# Substitutions in a nanobody against a phage head-tail adaptor

How can a binder cover oily side chains while satisfying the polar groups between them? This site on a phage head-tail adaptor sets tryptophan, proline, leucine and methionine beside a glutamate and strand backbone available for hydrogen bonding.

Target sequence: MWNGSIQLGIQKEIQQNENGFEKKTYNFSEEIPAEIADTTRNDEMLGKQCGYQADISVAILSCNYHGESVFRDVATGDTYEVKRSYRTSKSMNVILTGERREHGKI

Starting nanobody: QLQLVESGGGLVQAGGSMRLSCAASGSTLDSAVGWHRQAPGKQRELVAAILNNIGSADDSVKGRFTISRDNTKNTVYLQMNSLKVEDTAVYYCARGHSAYSPKYYWGQGTQVTVSS

Folding the sequences together gives this model.
């Protein structure tokens, strides 16, 4: 059941902020239909093993995904770092596991 | 049970155009529908897919192939332009129920042969 939409983020050139630290900003794509779901137990276990928090699962058409590192849930405005992408050889879909980005850190 | 029937394949000269049709026995509006192809000796590969009337083609055929849907006829189309010999394959229509389900409904396929 395709119940939401996301926008994929393409990183702009890295710029330093006023304090000389790296600032990463993103250009977001047009809305892409998505199926948004809770992470599974396996997603959470893999995240713990790999050192990330598995906060959300989204599925999109694989033709729309080109390795982008960030996505935004249109309904909530929350942004996520892609920590895992998974596609079987016959799937029309790619499943992205996202870790929520901190508010104000885009 | 949902059935998918492909049609429109055949022989075409390189540089030509062809439109494939995937007729479904029921509504596909809330489902992802994909066109896949399998050339002799190759693995089946996704060519294009459509969801909620938003279609996308794989990079290998982007700009040449366009996927579209006619919801009044429960039919999904693949318009293929500027055909190349390497586009020769059996083309299959597929429907997924949910993005997280591994099960797809497949059609029988239609042969597309592009001659030089």
């Amino acid at each position: 059941m395709w119940n939401g939409s996301i926008q994929l983020g393409i990183q702009k050139e890295i710029q330093q902020n006023e304090n000389g630290f790296e600032k990463k900003t993103y250009n977001f794509s047009e809305e892409i239909p998505a199926e948004i779901a809770d992470t599974t137990r396996n997603d959470e276990m893999l995240g713990k093993q790999c050192g990330y928090q598995a906060d959300i699962s989204v599925a999109i058409l694989s033709c729309n995904y080109h390795g982008e590192s960030v996505f935004r849930d249109v309904a909530t405005g929350d942004t996520y770092e892609v920590k895992r992408s998974y596609r079987t050889s016959k799937s029309m879909n790619v499943i992205l596991t996202g870790e929520r980005r901190e508010h104000g850190k885009i | 049970q949902l059935q998918l029937v492909e049609s429109g394949g055949g022989l075409v000269q390189a540089g030509g155009s062809m439109r494939l049709s995937c007729a479904a026995s029921g509504s596909t509006l809330d489902s992802a529908v994909g066109w896949h192809r399998q050339a002799p000796g190759k693995q089946r590969e996704l060519v294009a897919a459509i969801l909620n009337n938003i279609g996308s083609a794989d990079d290998s055929v982007k700009g040449r192939f366009t996927i579209s849907r006619d919801n009044t006829k429960n039919t999904v189309y693949l318009q293929m332009n500027s055909l190349k010999v390497e586009d020769t394959a059996v083309y299959y229509c597929a429907r997924g129920h949910s993005a997280y389900s591994p099960k797809y409904y497949w059609g029988q396929g239609t042969q597309v042969t592009v001659s030089s």

All structures and binding effects here are computed, not measured in a laboratory. Numbering is sequential along each chain, not by an antibody scheme. Substitutions are always in the binder, and each design is compared with the template, the best design so far.

## A49S/I50V/S56T

Is A49S/I50V/S56T a favourable change for binding? No, it is predicted to be very unfavourable. In the template, A49 rests on target L61, I50 grazes it, and S56 meets target C63 and hydrogen-bonds to target N64. The variant has no reliable pose, and the three effects cannot be separated.

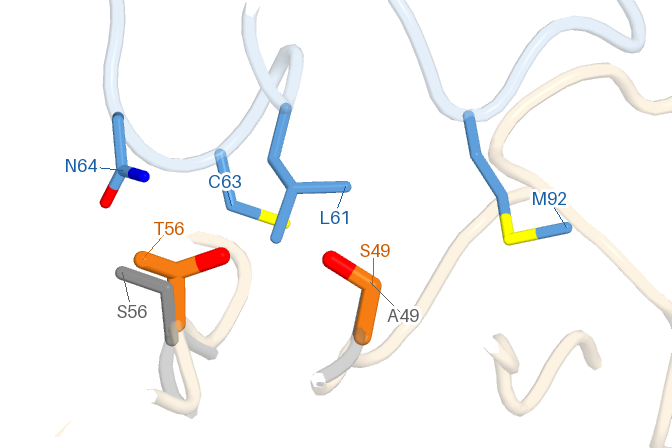
A49S and S56T overlaid on the template pose near target L61, C63 and N64, with old side chains gray, new ones orange and target residues blue. Dashes in these pictures mark polar contacts in a single prediction; the text goes by what most predictions agree on, which may be fewer bonds.

## L51I

Consider L51I. Does it raise, lower or preserve binding? It raises predicted binding and becomes the template. Both side chains touch target W2, P33 and L61, while binder A99 stops packing against target E35. Isoleucine's earlier branch may fit this hydrophobic patch better.

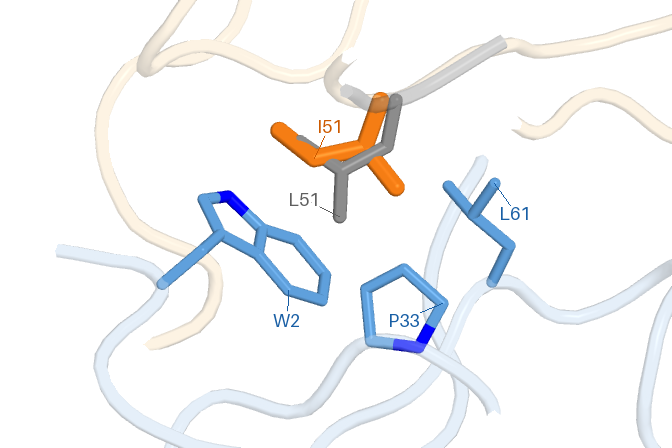
L51I beside target W2, P33 and L61.

## G34V/R95I/S98R

Would G34V/R95I/S98R compromise the binder's hold? Yes, severely: no dependable complex is predicted. Binder G34 and R95 skim target M92, and S98 hydrogen-bonds to target E35. Arginine could pair with glutamate, but its length, or either accompanying substitution, may spoil the fit.

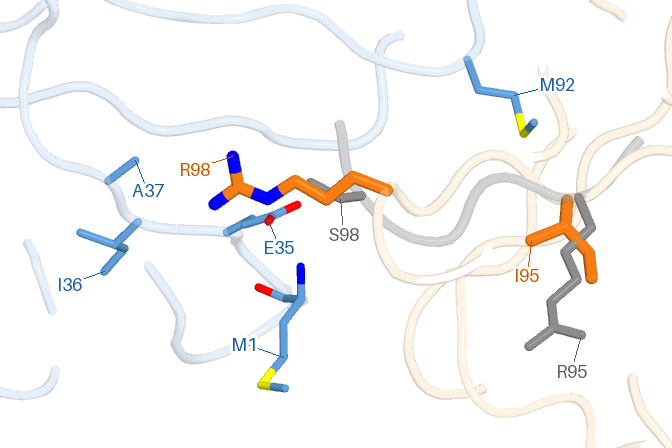
S98R and R95I overlaid near target E35 and M92.

## G96Y/S98H/A99Y

Could you say whether G96Y/S98H/A99Y favours binding? It is predicted to do great harm, leaving no trustworthy pose. Binder G96 lies by target W2 and M92, while S98 and the A99 backbone hydrogen-bond to target E35. Three rings probably overcrowd this stretch of CDR3.

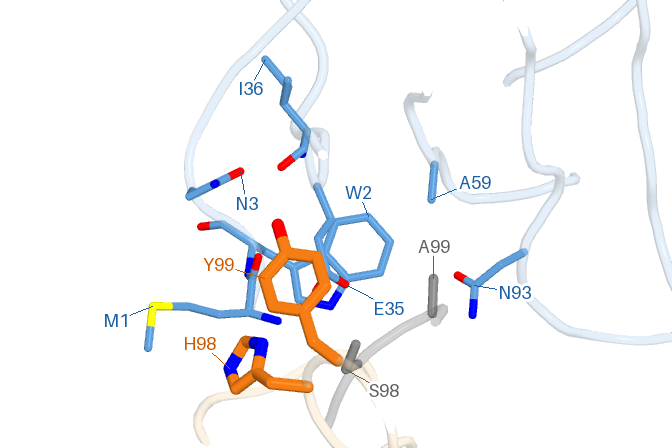
A99Y and S98H overlaid near target W2, E35 and N93.

## D30G/Y100N/Y104P

Does D30G/Y100N/Y104P raise, lower or preserve binding? It sharply lowers predicted binding, and placement becomes uncertain. Binder D30 only brushes target W2, but Y100 hydrogen-bonds to the backbone of target S57, V58 and A59, and Y104 to that of target M92. Losing both tyrosines plausibly costs packing and polar contacts together.

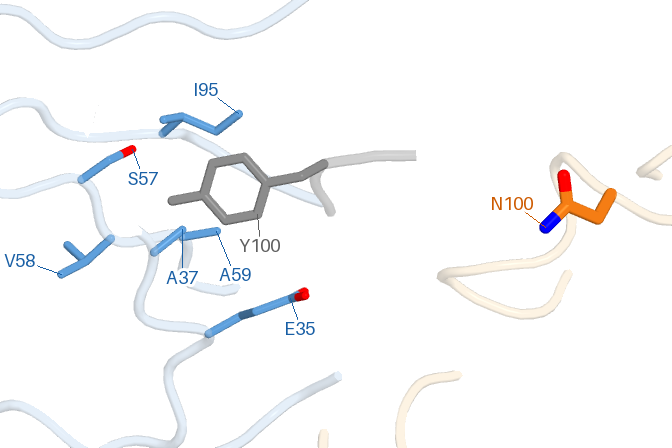
Y100N overlaid near target S57, V58 and A59.

## G34W

Would G34W loosen the binder's grip? Yes, greatly, with no convincing pose predicted. The glycine sits at the edge of contact with target M92, apparently without room for an indole ring.

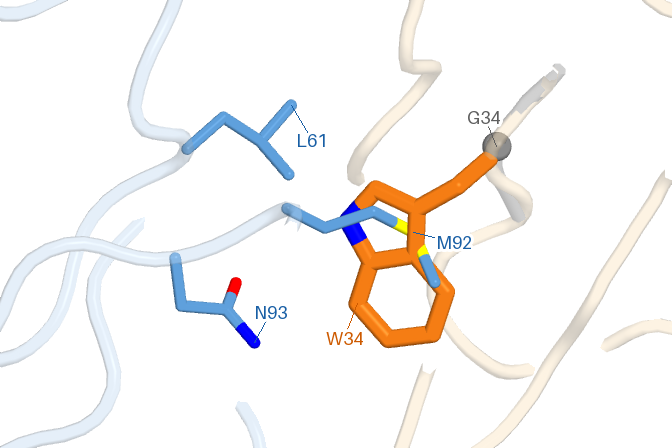
G34W overlaid near target L61, M92 and N93.

## D58K

Is D58K a favourable substitution? No, it is computed to be far worse, with no settled pose. The aspartate hardly reaches target C63, so contacts do not explain this; the charge reversal may disturb CDR2.

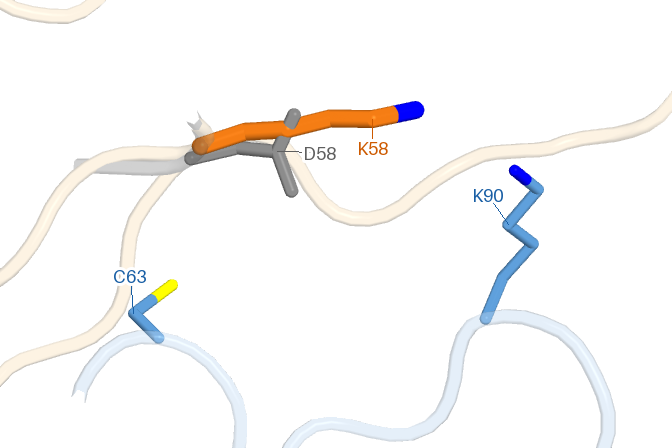
D58K overlaid near target C63 and K90.

## S31Q/I50L/S98T

Consider S31Q/I50L/S98T. Which way does binding move? Predicted binding falls steeply, and no clear pose emerges. Binder S31 and I50 lightly touch target W2 and L61, respectively, while S98 hydrogen-bonds to target E35. Threonine keeps a hydroxyl, but that is evidently not enough in this combination.

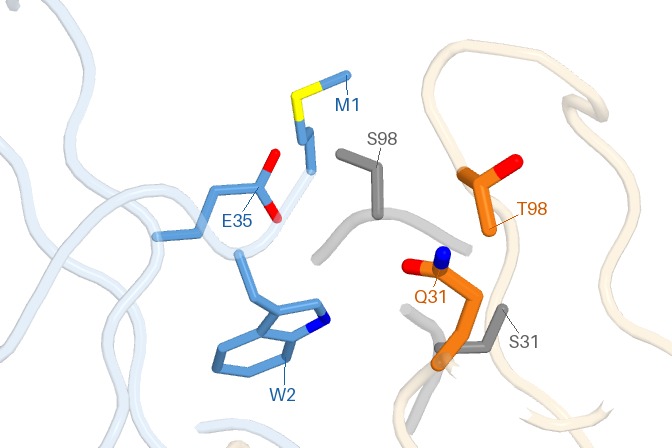
S98T and S31Q overlaid near target W2 and E35.

## A99T/Y100T/Y104P

Would A99T/Y100T/Y104P weaken the hold? Yes, drastically in the prediction, which cannot place the binder reliably. In the template, A99 touches target N93, Y100 spreads over target E35, A37, S57, A59 and I95, and Y104 covers target M92. Threonine and proline probably cannot match the tyrosines' reach.

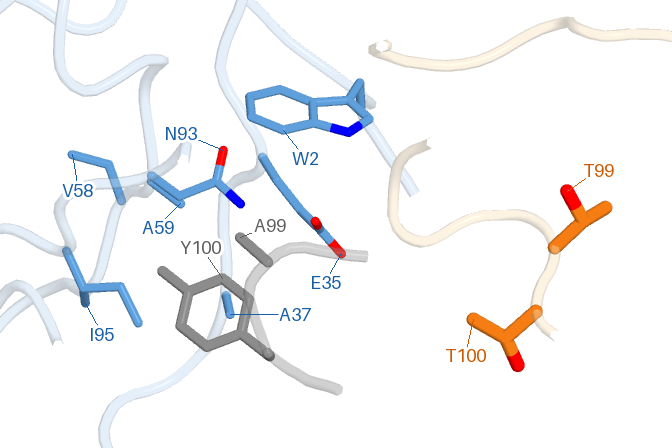
Y100T and A99T overlaid near target E35, A59 and I95.

## Y104F

Can Y104F be called favourable? No, predicted binding is worse. Phenylalanine still lies against target M92, but the hydrogen bond to that residue's backbone disappears and the pose shifts. The tyrosine hydroxyl seems to help position the binder.

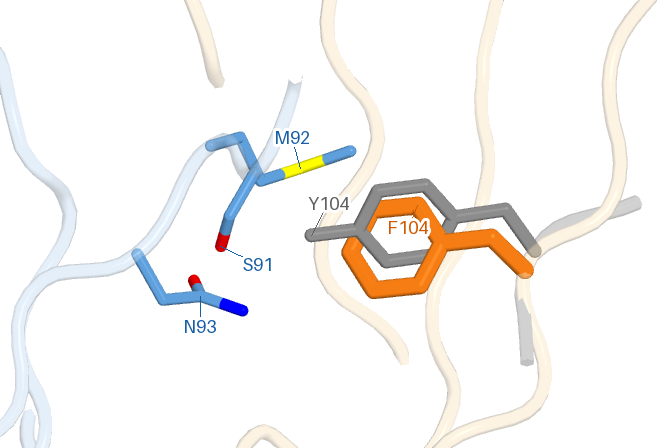
Y104F beside target S91, M92 and N93.

## A49W

Take A49W. Does binding rise, fall or stay level? It is expected to fall a long way, with no credible pose. Alanine nestles against target L61 and M92, in a space presumably too tight for tryptophan.

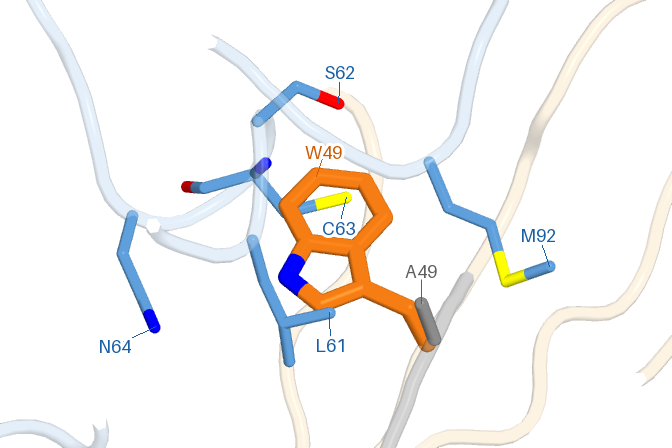
A49W overlaid near target L61, C63 and M92.

## I54N

Would I54N compromise the hold? Unlikely; it is predicted to tighten, and N54 joins the template. Asparagine keeps the contact with target P33, and binder S56 gains a hydrogen bond to the backbone of target C63. A polar side chain may suit a position that is perhaps partly exposed to water.

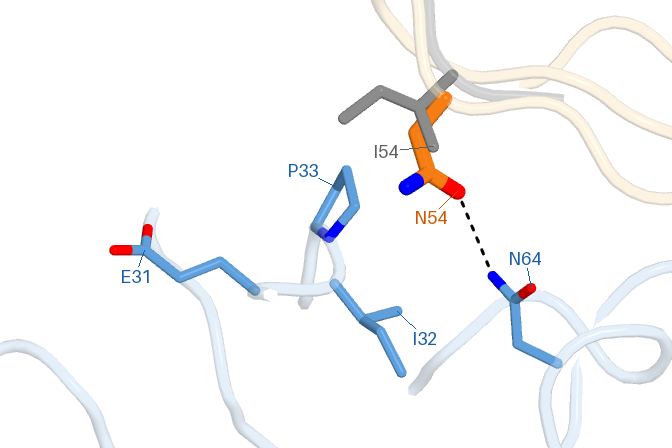
I54N beside target E31, P33 and N64.

## N54L

Is N54L good for binding? No, it is modelled as far worse. Leucine still meets target P33, and binder Y104 gains a hydrogen bond to target N93. However, binder S56 loses its bond to target C63, and binder A49 loses its packing against target M92. Asparagine outranks both leucine and isoleucine here, suggesting a preference for polarity.

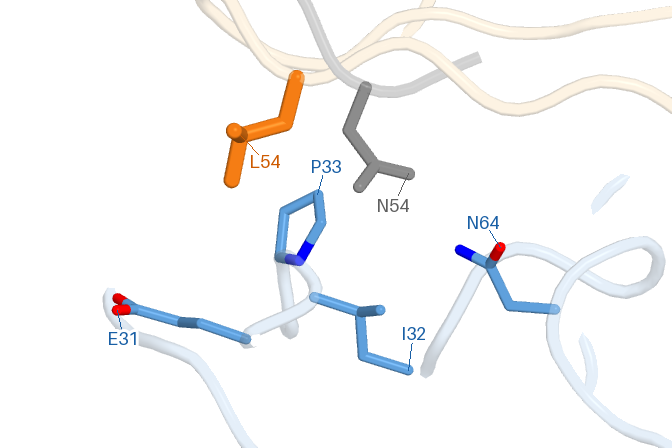
N54L beside target E31, P33 and N64.

## L29S/A57V/R95L

Consider L29S/A57V/R95L. Does it raise, lower or preserve binding? It raises predicted binding, and all three substitutions enter the template. Position 29 still lacks a steady contact, 57 still grazes target C63, and L95 now brushes target M92. Binder Y104 gains a hydrogen bond to target N93, while binder S56 loses its bond to target C63. The benefit may be indirect, and no single substitution can take the credit.

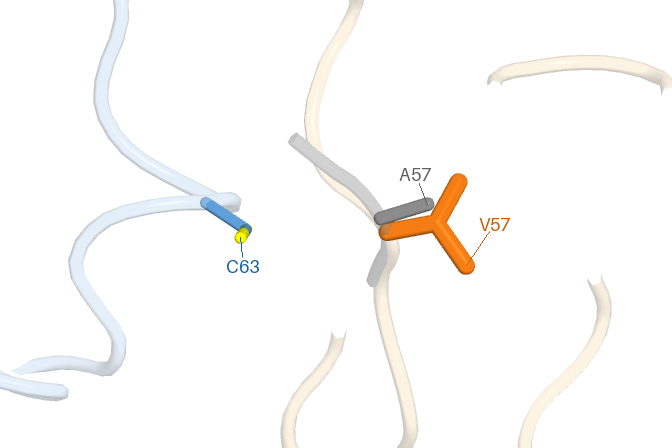
A57V beside target C63.

## A49I/L95F/Y104V

Would A49I/L95F/Y104V undermine the hold? Yes, the predicted loss is large. Isoleucine keeps alanine's contacts with target L61 and M92, but F95 and V104 make no steady contact, forfeiting the tyrosine's hydrogen bonds to target S91, M92 and N93. Bonds to target K90 and N64 also vanish, and new contacts at target W2 and N3 apparently cannot compensate.

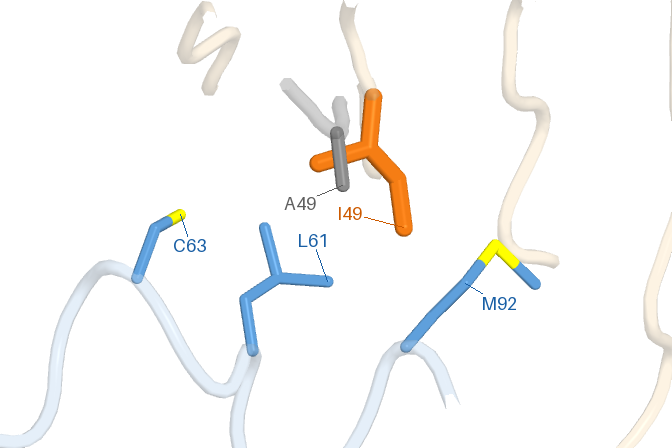
A49I beside target L61, C63 and M92.

## S98W

Could you say whether S98W is favourable? It is predicted to be strongly unfavourable, with no reliable pose. Tryptophan removes the small hydroxyl side chain at target E35 and probably crowds the loop.

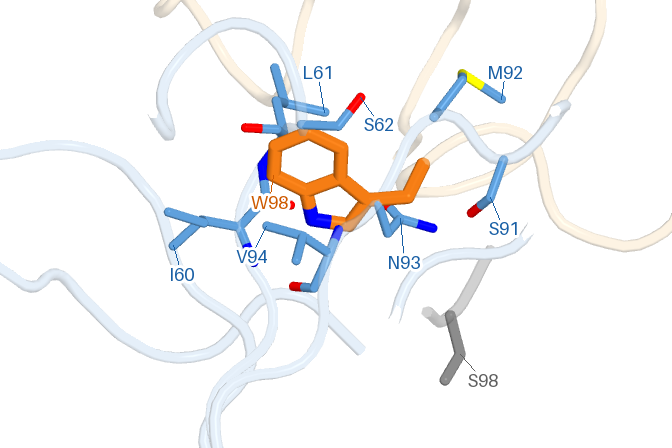
S98W overlaid near target L61, M92 and N93.

## I51M

Does I51M raise, lower or preserve binding? It roughly preserves predicted binding, so the template keeps I51. Methionine covers the same target residues, W2, P33 and L61, and binder N54 gains a hydrogen bond to target N64. This patch seems to accept several hydrophobic shapes.

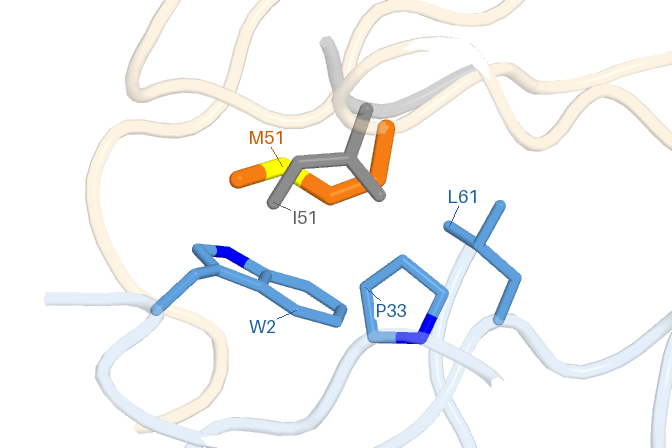
I51M beside target W2, P33 and L61.

## V57Y

Is V57Y likely to compromise the hold? Yes, the modelled hold weakens. Like valine, tyrosine only skims target C63. Packing around target M92 and W2 rearranges, and binder S56 and D59 lose their hydrogen bonds to target N64 and H66, respectively. The ring may displace its neighbours.

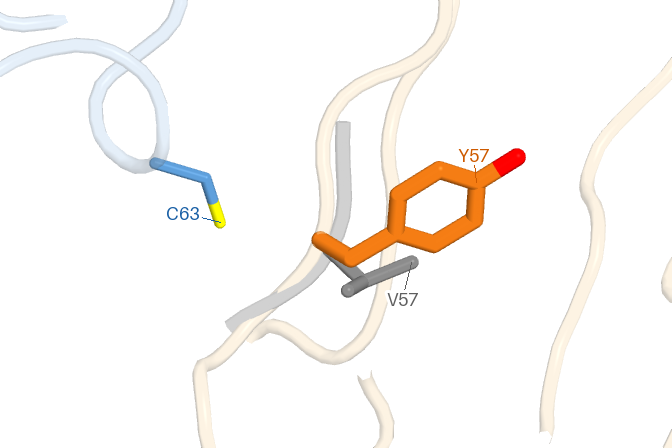
V57Y beside target C63.

## Y100D

Is Y100D a favourable change? No, predicted binding is far worse and the pose unresolved. Aspartate probably cannot reproduce tyrosine's packing or its hydrogen bonds along target S57 to A59, and may be repelled by target E35.

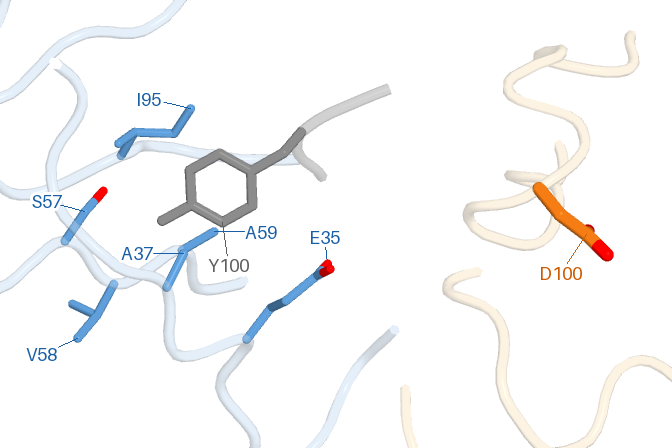
Y100D overlaid near target E35, S57 and A59.

## What this target wants from a binder

The best design carries L29S/L51I/I54N/A57V/R95L. It ranks far above the start in predicted binding, and its interface is modelled with moderate confidence.

Final sequence: QLQLVESGGGLVQAGGSMRLSCAASGSTSDSAVGWHRQAPGKQRELVAAIINNNGSVDDSVKGRFTISRDNTKNTVYLQMNSLKVEDTAVYYCALGHSAYSPKYYWGQGTQVTVSS

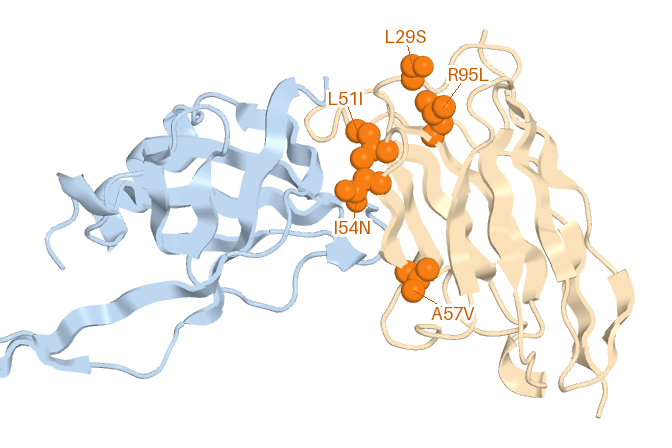
The final complex, with the target pale blue, the binder pale orange and side chains that differ from the start as orange spheres.

The predictions favour tyrosine at binder positions 100 and 104, combining packing with hydrogen bonds to target S57 to A59 and S91 to N93, respectively. Nearby, they favour small residues, with binder S98 and the A99 backbone bonding to target E35.

In CDR2, they favour alanine at 49 against target L61 and M92, isoleucine or methionine at 51 on target W2, P33 and L61, and asparagine at 54 beside target P33. Binder L46 adds packing, while binder H36, S56 and D59 hydrogen-bond to target K90, N64 and H66, respectively.

In the binder, the predictions argue against bulky rings at 34, 49, 57 and 98, leucine at 54, lysine at 58, aspartate at 100 and loss of the hydroxyl at 104.